# Mutations at the interface between a nanobody and a Streptomyces DUF3168 protein

The target was a DUF3168 domain-containing protein from Streptomyces, and the binder was a 112-residue nanobody (VHH). The site on the target combined helical surfaces with neighboring loops.

Target sequence: MPPVFPDVEAMVIDFLRDRLPNGVEFGTFVPHEYDGANPFVVVHRIGGFMNWPALDNATVEIEVWSDSREHGHDVAQLVVSELMGTRLTGQPFARVVVIAGLVYMVEDVTELSQWVSTYQISVRPERG

Starting nanobody sequence: EVQLVESGGGLVQAGGSLRLSCVASGINVGDHSLAWYRQPPGNERDWVATIYGSLILYADSVKGRFTVSRDNAKNTLYLQMNSLEPEDTATYYCWDNASKIWGQGTLVTVSS

Structure prediction before any mutation:
Amino acid sequence: MPPVFPDVEAMVIDFLRDRLPNGVEFGTFVPHEYDGANPFVVVHRIGGFMNWPALDNATVEIEVWSDSREHGHDVAQLVVSELMGTRLTGQPFARVVVIAGLVYMVEDVTELSQWVSTYQISVRPERG
Amino acid sequence: EVQLVESGGGLVQAGGSLRLSCVASGINVGDHSLAWYRQPPGNERDWVATIYGSLILYADSVKGRFTVSRDNAKNTLYLQMNSLEPEDTATYYCWDNASKIWGQGTLVTVSS
């Protein structure tokens, strides 16, 4: 049976949702009417490479959106801490490496704050 | 062992105020993500507010009326509830995100 790899975006969202403070929201895109009031964490797979058939090495970008630079930063630091705190948490990933640390950005149209970071996240096949 | 004990619930008239307390043991409230939830009679438990360090979040239904705070010396989380409405009637629970422990709850009844 050929291996099937899991949806890395969904895995990361589920992992972070269980660990980040209640009230933080998650998705693969920011909702059309998002106003920034509660932090919103966007998870994007932007690339990667496979070590067939053992690993899918995804390049994952995580954006923390909010109307407050400070609150966005606090949540973004938690994202980094939870993803990198692998030994004691029952993490589902084979490996997590930070490719790029936190970068502050302002979205042009909405002027909402963003904190962006990038990771290599390696996962094993679901059944193989 | 982690324990959370809520108190301060009671009967209050609409427009009134009430302060709830959640005394923690087994954790330091200053180091944890803590939340208030409420369960209206016959309904599901709803998120109310979260505090973690300087991060403070509120549900839309309570913004401007409720304030969460903490006293690290007493290891206690507070919920100050102002301008109470009958719709705020519920059992209020304290929640620690790290340990996944609920308190036993304290009943708030708002009469018109």
């Amino acid at each position: 049976m050929p291996p099937v790899f899991p949806d890395v975006e969904a895995m990361v969202i589920d992992f972070l949702r269980d660990r980040l403070p209640n009230g933080v929201e998650f998705g693969t895109f920011v909702p059309h009417e998002y106003d920034g009031a509660n932090p919103f964490v966007v998870v994007h797979r932007i690339g990667g490479f496979m070590n067939w058939p053992a690993l899918d090495n995804a390049t994952v970008e995580i954006e923390v959106w909010s109307d407050s630079r400070e609150h966005g930063h606090d949540v973004a630091q938690l994202v980094v801490s939870e993803l990198m705190g692998t030994r004691l948490t029952g993490q589902p990933f084979a490996r997590v490496v930070v490719i790029a640390g936190l970068v502050y950005m302002v979205e042009d149209v909405t002027e909402l704050s963003q904190w962006v970071s990038t990771y290599q996240i390696s996962v094993r096949p679901e059944r193989g | 062992e982690v324990q959370l004990v809520e108190s301060g619930g009671g009967l209050v008239q609409a427009g009134g105020s009430l302060r709830l307390s959640c005394v923690a043991s087994g954790i330091n409230v200053g180091d944890h993500s803590l939340a208030w939830y409420r369960q209206p009679p016959g309904n599901e438990r709803d998120w109310v507010a979260t505090i973690y360090g300087s991060l403070i979040l509120y549900a839309d239904s309570v913004k401007g009326r409720f304030t969460v705070s903490r006293d690290n010396a007493k290891n206690t989380l507070y919920l100050q509830m102002n301008s109470l409405e009958p719709e705020d009637t519920a059992t209020y629970y304290c929640w620690d995100n790290a340990s996944k422990i609920w308190g036993q709850g304290t009943l708030v009844t708002v009469s018109s």

Residues are numbered sequentially along each chain, not by an antibody scheme. In the starting model, the target loop containing Pro21, Asn22 and Gly23 lay against the nanobody's framework and complementarity-determining regions (CDRs). CDR2 also reached target Pro39 and the helix bearing His71, Asp74 and Leu78, while CDR3 met target Asp18, Arg19 and Leu20. All structures and binding effects were computed rather than measured, and they may be mistaken.

## 1. Ser54→Met

Ser54, in the binder's CDR2, formed a hydrogen bond with target Asp74. Replacing it with methionine left predicted binding about the same, and the starting sequence remained the working design. Met54 made no persistent contact with the target, suggesting that the serine's bond contributed little.

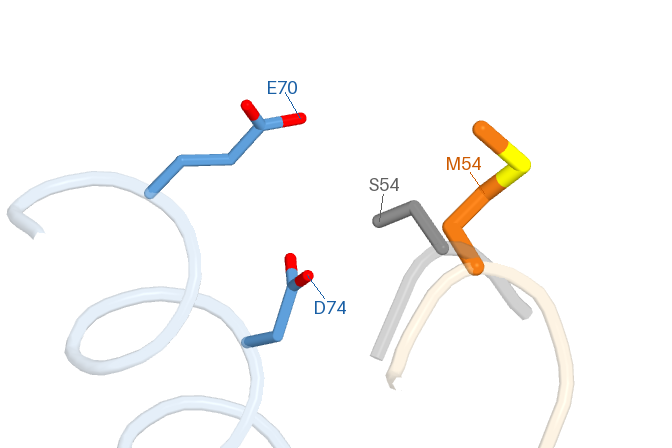
Ser54→Met, with the old side chain in gray, the new one in orange, and target Glu70 and Asp74 in blue. In every panel, a dashed line is a polar contact in that particular model; the discussion ignores those that don't recur across predictions.

## 2. Leu57→Met

Leu57 in CDR2 rested against target Gly23 and Pro39. Methionine was predicted to improve binding, and this became the working design. Met57 kept those contacts and added target Val24 and Asn38, probably because its longer, flexible chain fitted better between the loops. Nearby, binder Ser54 exchanged its bond to target Asp74 for bonds to Glu70 and His71. Binder Leu55 lost contact with target Pro21, and binder Asn97 lost its bond to target Leu20.

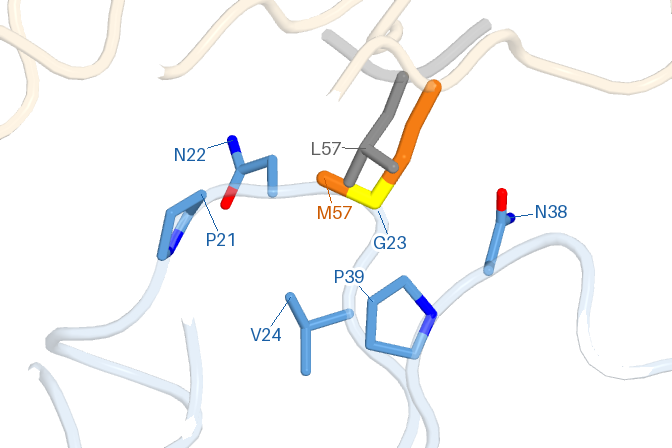
Leu57→Met beside target Gly23, Val24, Asn38 and Pro39.

## 3. Leu55→Tyr

In the working design, CDR2 residue Leu55 lay against target Pro39 and His71. Tyrosine was predicted to destabilize the complex severely and was not kept. The nanobody could no longer be placed reliably on the target. The large, rigid ring may not have fitted the space that leucine occupied.

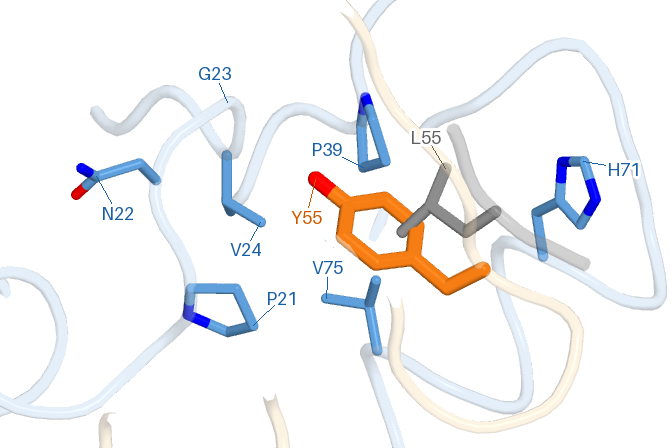
Leu55→Tyr with target Pro21, Pro39, His71 and Val75.

## 4. Asn97→Gln

Asn97 in CDR3 was hydrogen-bonded to the backbone of target Arg19. Computed binding hardly moved with glutamine, so asparagine stayed. The longer amide bonded instead to the backbone of target Asp18 and Leu20, while binder Ser54 lost its bond to target Glu70. These exchanges apparently balanced out.

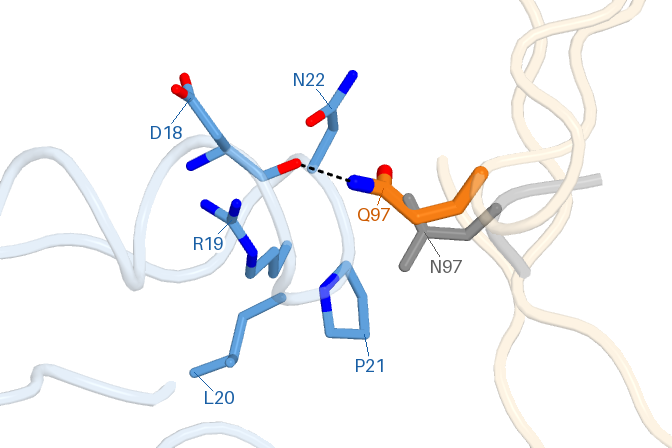
Asn97→Gln alongside target Asp18, Arg19 and Leu20.

## 5. Ser54→Asn

The hydroxyl of binder Ser54 bonded to target Glu70 and His71, and its backbone also bonded to His71. The calculation neither favored nor disfavored asparagine, and the working design was unchanged. Asn54 kept only the backbone bond, again suggesting that the hydroxyl was dispensable.

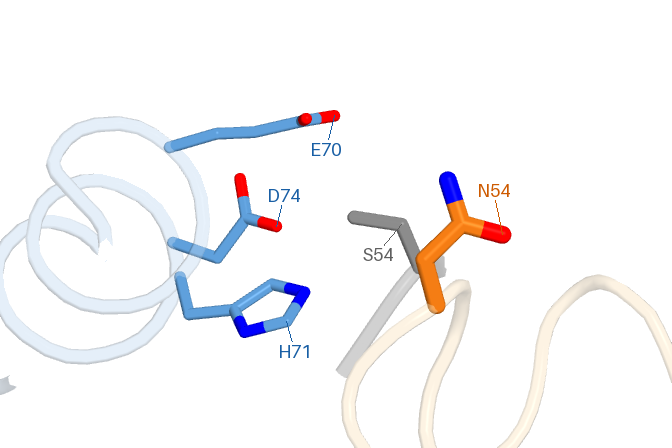
Ser54→Asn near target Glu70, His71 and Asp74.

## 6. Ser54→Phe

This design put an aromatic ring in place of binder Ser54, the hydrogen-bond partner of target Glu70 and His71. Predicted binding was weaker, and serine was retained. Phe54 lost the bonds and only grazed target His71. Because methionine had been tolerated without steady contacts, the ring's rigid bulk may have mattered more than the missing bonds.

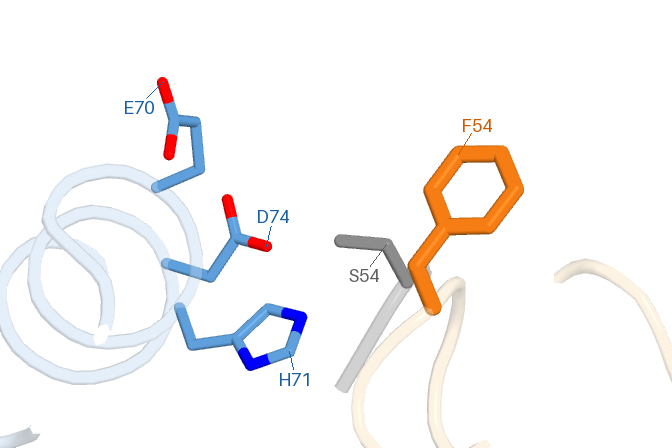
Ser54→Phe near target Glu70, His71 and Asp74.

## 7. Leu55→Ile

Binder Leu55, in contact with target Pro39 and His71, was exchanged for its isomer. Computed binding went down, so leucine stayed. Ile55 touched target His71 and Asp74 but no longer Pro39. The backbone of binder Tyr58 gained a bond to target Asn38, whereas binder Ser54 and Asn97 lost theirs to target Glu70 and Arg19, respectively. Branching closer to the backbone may have shifted how CDR2 sat.

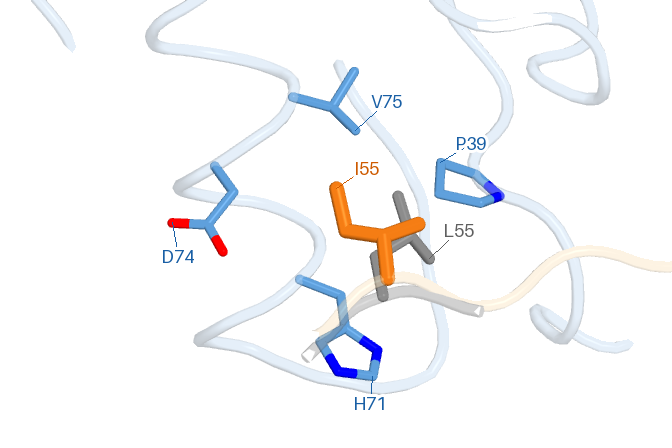
Leu55→Ile among target Pro39, His71, Asp74 and Val75.

## 8. Leu55→Thr

Threonine placed a smaller, polar side chain where binder Leu55 met target Pro39 and His71. The mutation was predicted to impair binding and was dropped. Thr55 kept both contacts and hydrogen-bonded to target Asp74 and the His71 backbone. Binder Ser54 and Tyr58 gained bonds to target Asp74 and Asn38, respectively, but the Ser54 side chain released target His71, and binder Asn97 released target Arg19. The new polar contacts apparently could not replace leucine's nonpolar surface.

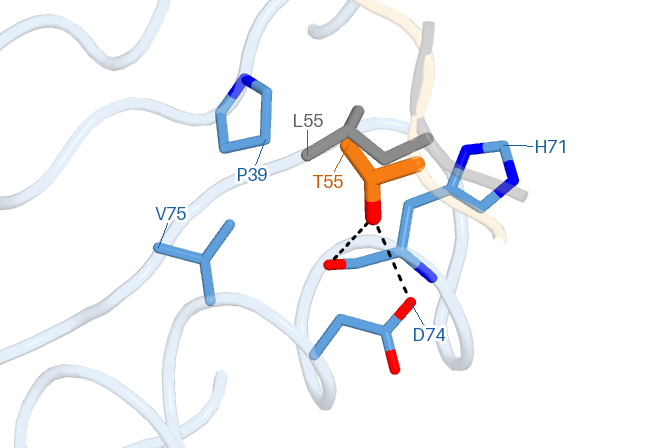
Leu55→Thr among target Pro39, His71, Asp74 and Val75.

## 9. Met57→Thr

Binder Met57 spanned target Gly23, Val24, Asn38 and Pro39. Threonine was strongly disfavored by the calculation, and methionine remained. No dependable bound arrangement emerged, but a short, polar side chain would plausibly fail to bridge these loops.

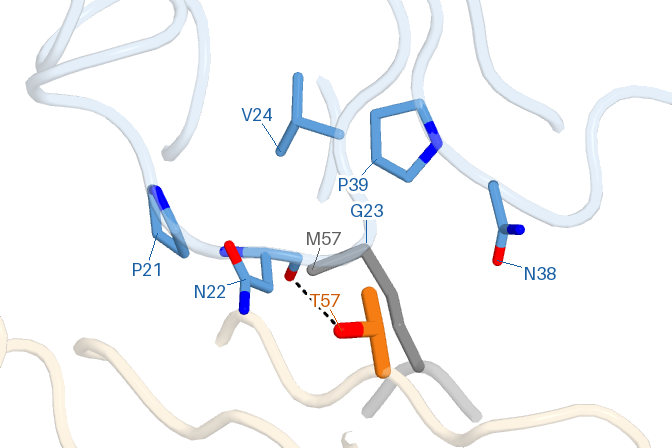
Met57→Thr with target Gly23, Val24, Asn38 and Pro39.

## 10. Tyr52→Phe

Tyr52 in CDR2 lay against target Asp74 and Leu78 in the working design. Removing its hydroxyl left predicted binding essentially unchanged, and the mutation was not adopted. Phe52 kept those contacts and added target Pro21, while binder Ser54 lost its bond to target Glu70. The ring therefore seemed more important than the hydroxyl.

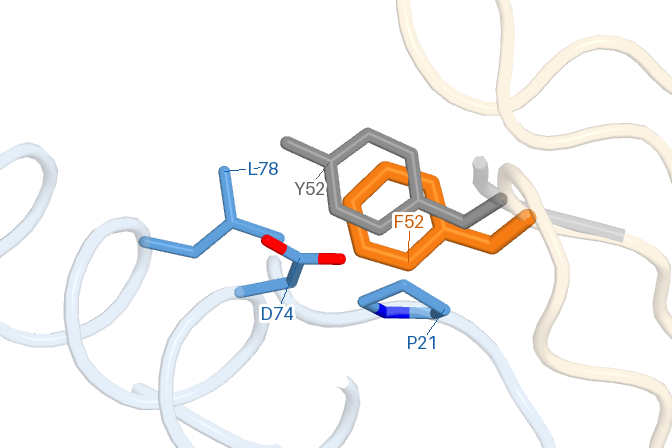
Tyr52→Phe beside target Pro21, Asp74 and Leu78.

## 11. Tyr52→Trp

Tryptophan enlarged the ring system where binder Tyr52 touched target Asp74 and Leu78. It was predicted to stabilize the complex and joined Met57 in the working design. Trp52 contacted target Pro21, Asp74, Val75 and Leu78, although binder Ser54 again lost its bond to target Glu70. Phenylalanine had reached Pro21 without benefit, so the gain probably came from the indole's broader coverage, extending to Val75.

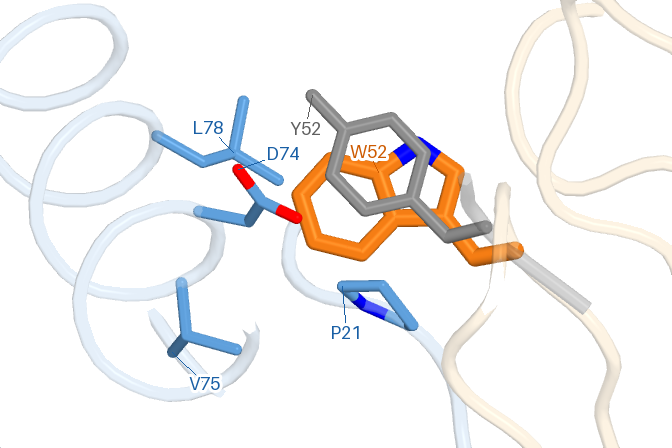
Tyr52→Trp beside target Pro21, Asp74, Val75 and Leu78.

## 12. Thr50→Tyr

Thr50 in CDR2 sat against target Asn22 and hydrogen-bonded to its backbone. With tyrosine, computed binding fell sharply, so threonine was kept. The modelled complex was too uncertain to assign contacts. A much larger side chain probably crowded the space that received the target loop.

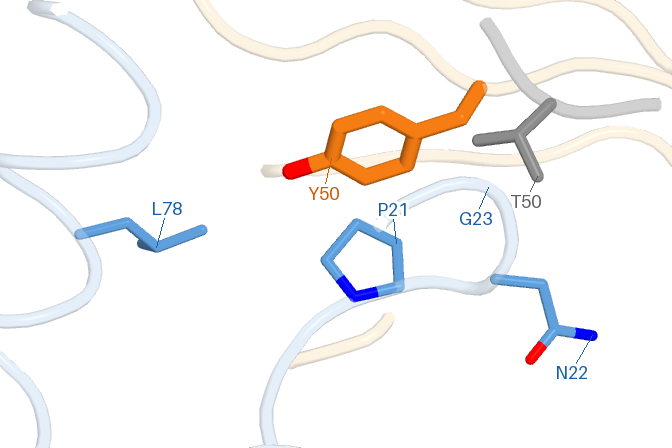
Thr50→Tyr with target Pro21, Asn22, Gly23 and Leu78.

## 13. Met57→Leu

With Trp52 in place, this design restored the original leucine where binder Met57 touched target Gly23, Val24, Asn38 and Pro39. The reversal weakened predicted binding and was not carried forward. Leu57 reached all of these except Val24, supporting the inference that methionine's extra reach mattered.

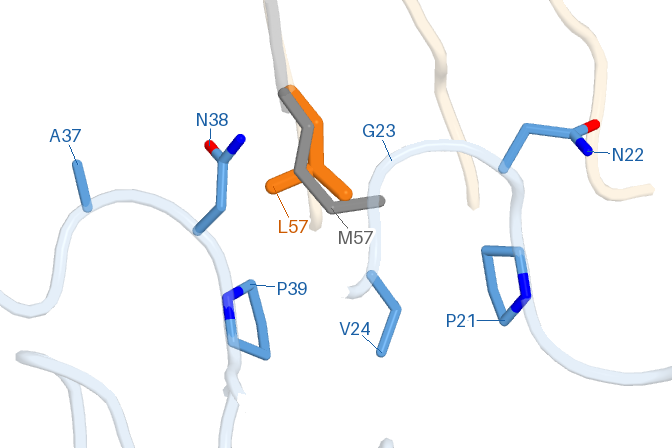
Met57→Leu beside target Gly23, Val24, Asn38 and Pro39.

## 14. Leu55→Lys

Lysine introduced a positive charge where binder Leu55 rested on target Pro39 and His71. It was predicted to impair binding greatly, and the working design stood. The calculation did not settle on a credible complex. One possible cause was the cost of removing water from a charged group in a spot suited to leucine.

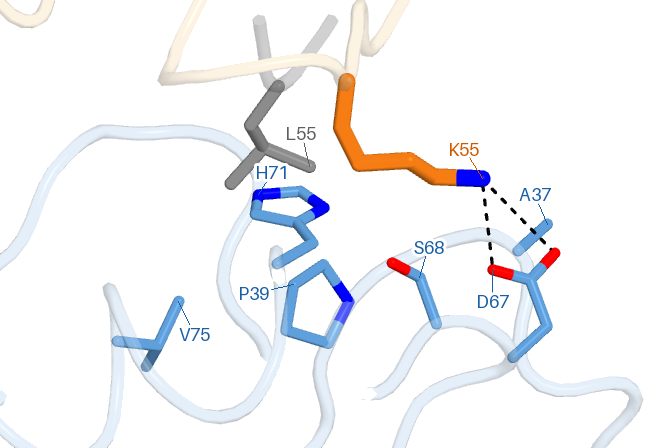
Leu55→Lys with target Pro39, Asp67, His71 and Val75.

## 15. Asn97→Phe

Phenylalanine replaced the amide through which binder Asn97 bonded to the backbone of target Arg19. Predicted binding was far weaker, and the mutation was discarded. The nanobody's placement became unreliable, leaving no contacts to interpret. A bulky ring unable to donate that hydrogen bond was presumably a poor partner for the target backbone.

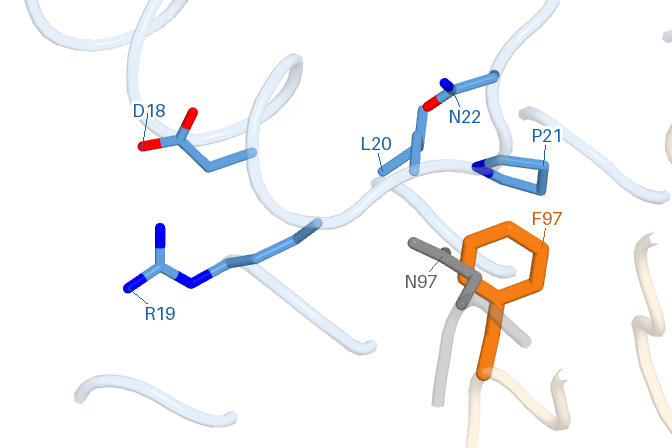
Asn97→Phe with target residues Asp18 through Asn22.

## 16. Trp52→Lys

Binder Trp52 covered target Pro21, Asp74, Val75 and Leu78. The calculation heavily disfavored lysine, so tryptophan stayed. No trustworthy binding geometry was found. Although lysine could in principle pair with Asp74, its slender, charged side chain probably could not replace a ring on this largely nonpolar patch.

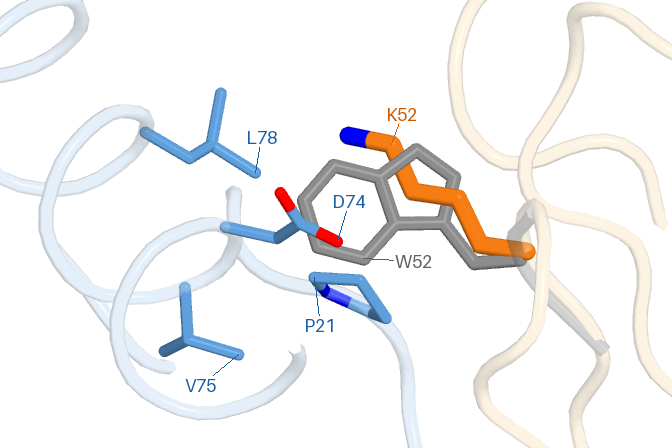
Trp52→Lys, laid onto the earlier design's pose, with target Pro21, Asp74, Val75 and Leu78.

## 17. Leu55→Ile

Isoleucine again replaced binder Leu55, which still touched target Pro39 and His71, this time alongside binder Trp52. The mutation was predicted to destabilize the complex and was not retained. Ile55 contacted only His71, and binder Tyr37 lost its close packing against target Asn22. As in design 7, the loss of target Pro39 suggested that leucine's shape mattered as well as its hydrophobicity.

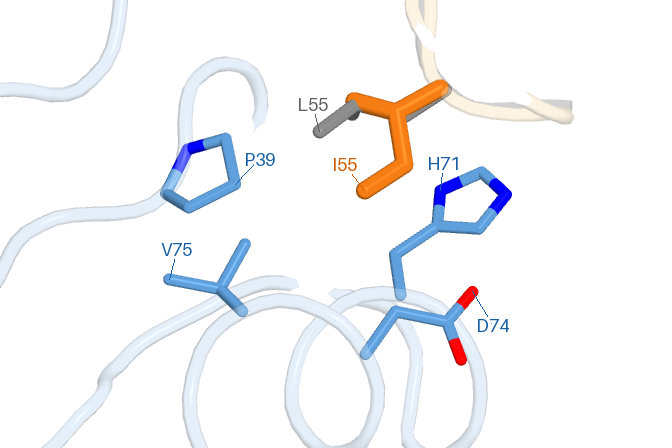
Leu55→Ile near target Pro39, His71, Asp74 and Val75.

## 18. Asn97→Gln

Binder Asn97, still bonded to the backbone of target Arg19, was changed to glutamine with Trp52 now present. Computed binding went up, and the mutation entered the working design. Gln97 bonded to the backbone of target Leu20 and Asn22 and lay against Pro21. Binder Tyr37 lost its packing against target Asn22, and binder Lys100 lost its bond to the backbone of target Asp18.

The same mutation had been neutral in design 4, which differed only at binder position 52. Trp52 may have seated the target loop so that the longer amide could engage it on both sides of Pro21.

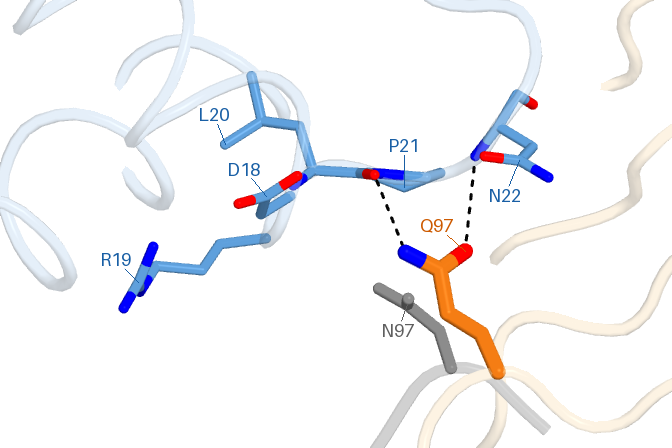
Asn97→Gln alongside target Leu20, Pro21 and Asn22.

## 19. Ser54→His

Binder Ser54 bonded to target His71 through both its side chain and its backbone. Histidine was disfavored by the calculation, and serine remained. His54 kept only the backbone bond, and binder Gln97 lost its contact with target Pro21. Asparagine had kept the same bond without penalty, so the ring's bulk was a likelier cause, as with phenylalanine.

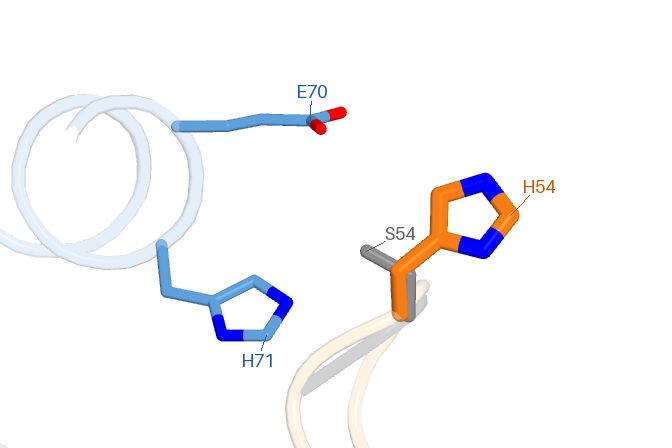
Ser54→His near target Glu70 and His71.

## The resulting nanobody and the target's preferences

The best design was design 18, which carried Tyr52→Trp + Leu57→Met + Asn97→Gln. Its predicted binding was far stronger than that of the starting nanobody, and its interface was modelled with confidence.

Final nanobody sequence: EVQLVESGGGLVQAGGSLRLSCVASGINVGDHSLAWYRQPPGNERDWVATIWGSLIMYADSVKGRFTVSRDNAKNTLYLQMNSLEPEDTATYYCWDQASKIWGQGTLVTVSS

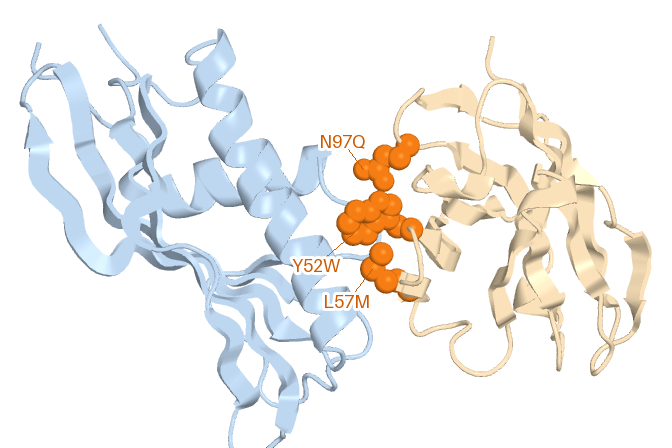
The whole final complex, with the target in pale blue, the binder in pale orange, and the side chains of binder Trp52, Met57 and Gln97 as orange spheres.

The predictions favored a binder that enclosed the target's Pro21–Gly23 loop. Binder Ser33 met Pro21, while binder Tyr37, Trp47, Thr50 and Trp95 surrounded Asn22. Of these, only Thr50 was varied, and its small polar side chain was strongly preferred to tyrosine. At binder position 97, the calculation favored an amide able to bond to the target backbone, with glutamine ahead of asparagine only once Trp52 was present.

Around that loop, the predictions favored well-fitted nonpolar side chains in CDR2: a broad aromatic tryptophan at 52 across target Pro21 and the helix, leucine at 55 against target Pro39 and His71, and a long, flexible methionine at 57 reaching target Val24. Binder position 54 was more permissive, tolerating serine, asparagine or methionine in the designs where they were tried.

For predicted binding, the changes to avoid in the binder were lysine at 52 or 55, isoleucine or threonine at 55, shorter side chains at 57, and the aromatic rings tried at 50, 54, 55 and 97. Added hydrogen bonds did not by themselves improve computed binding, and each favored mutation extended a side chain's reach across the target while preserving its chemical character.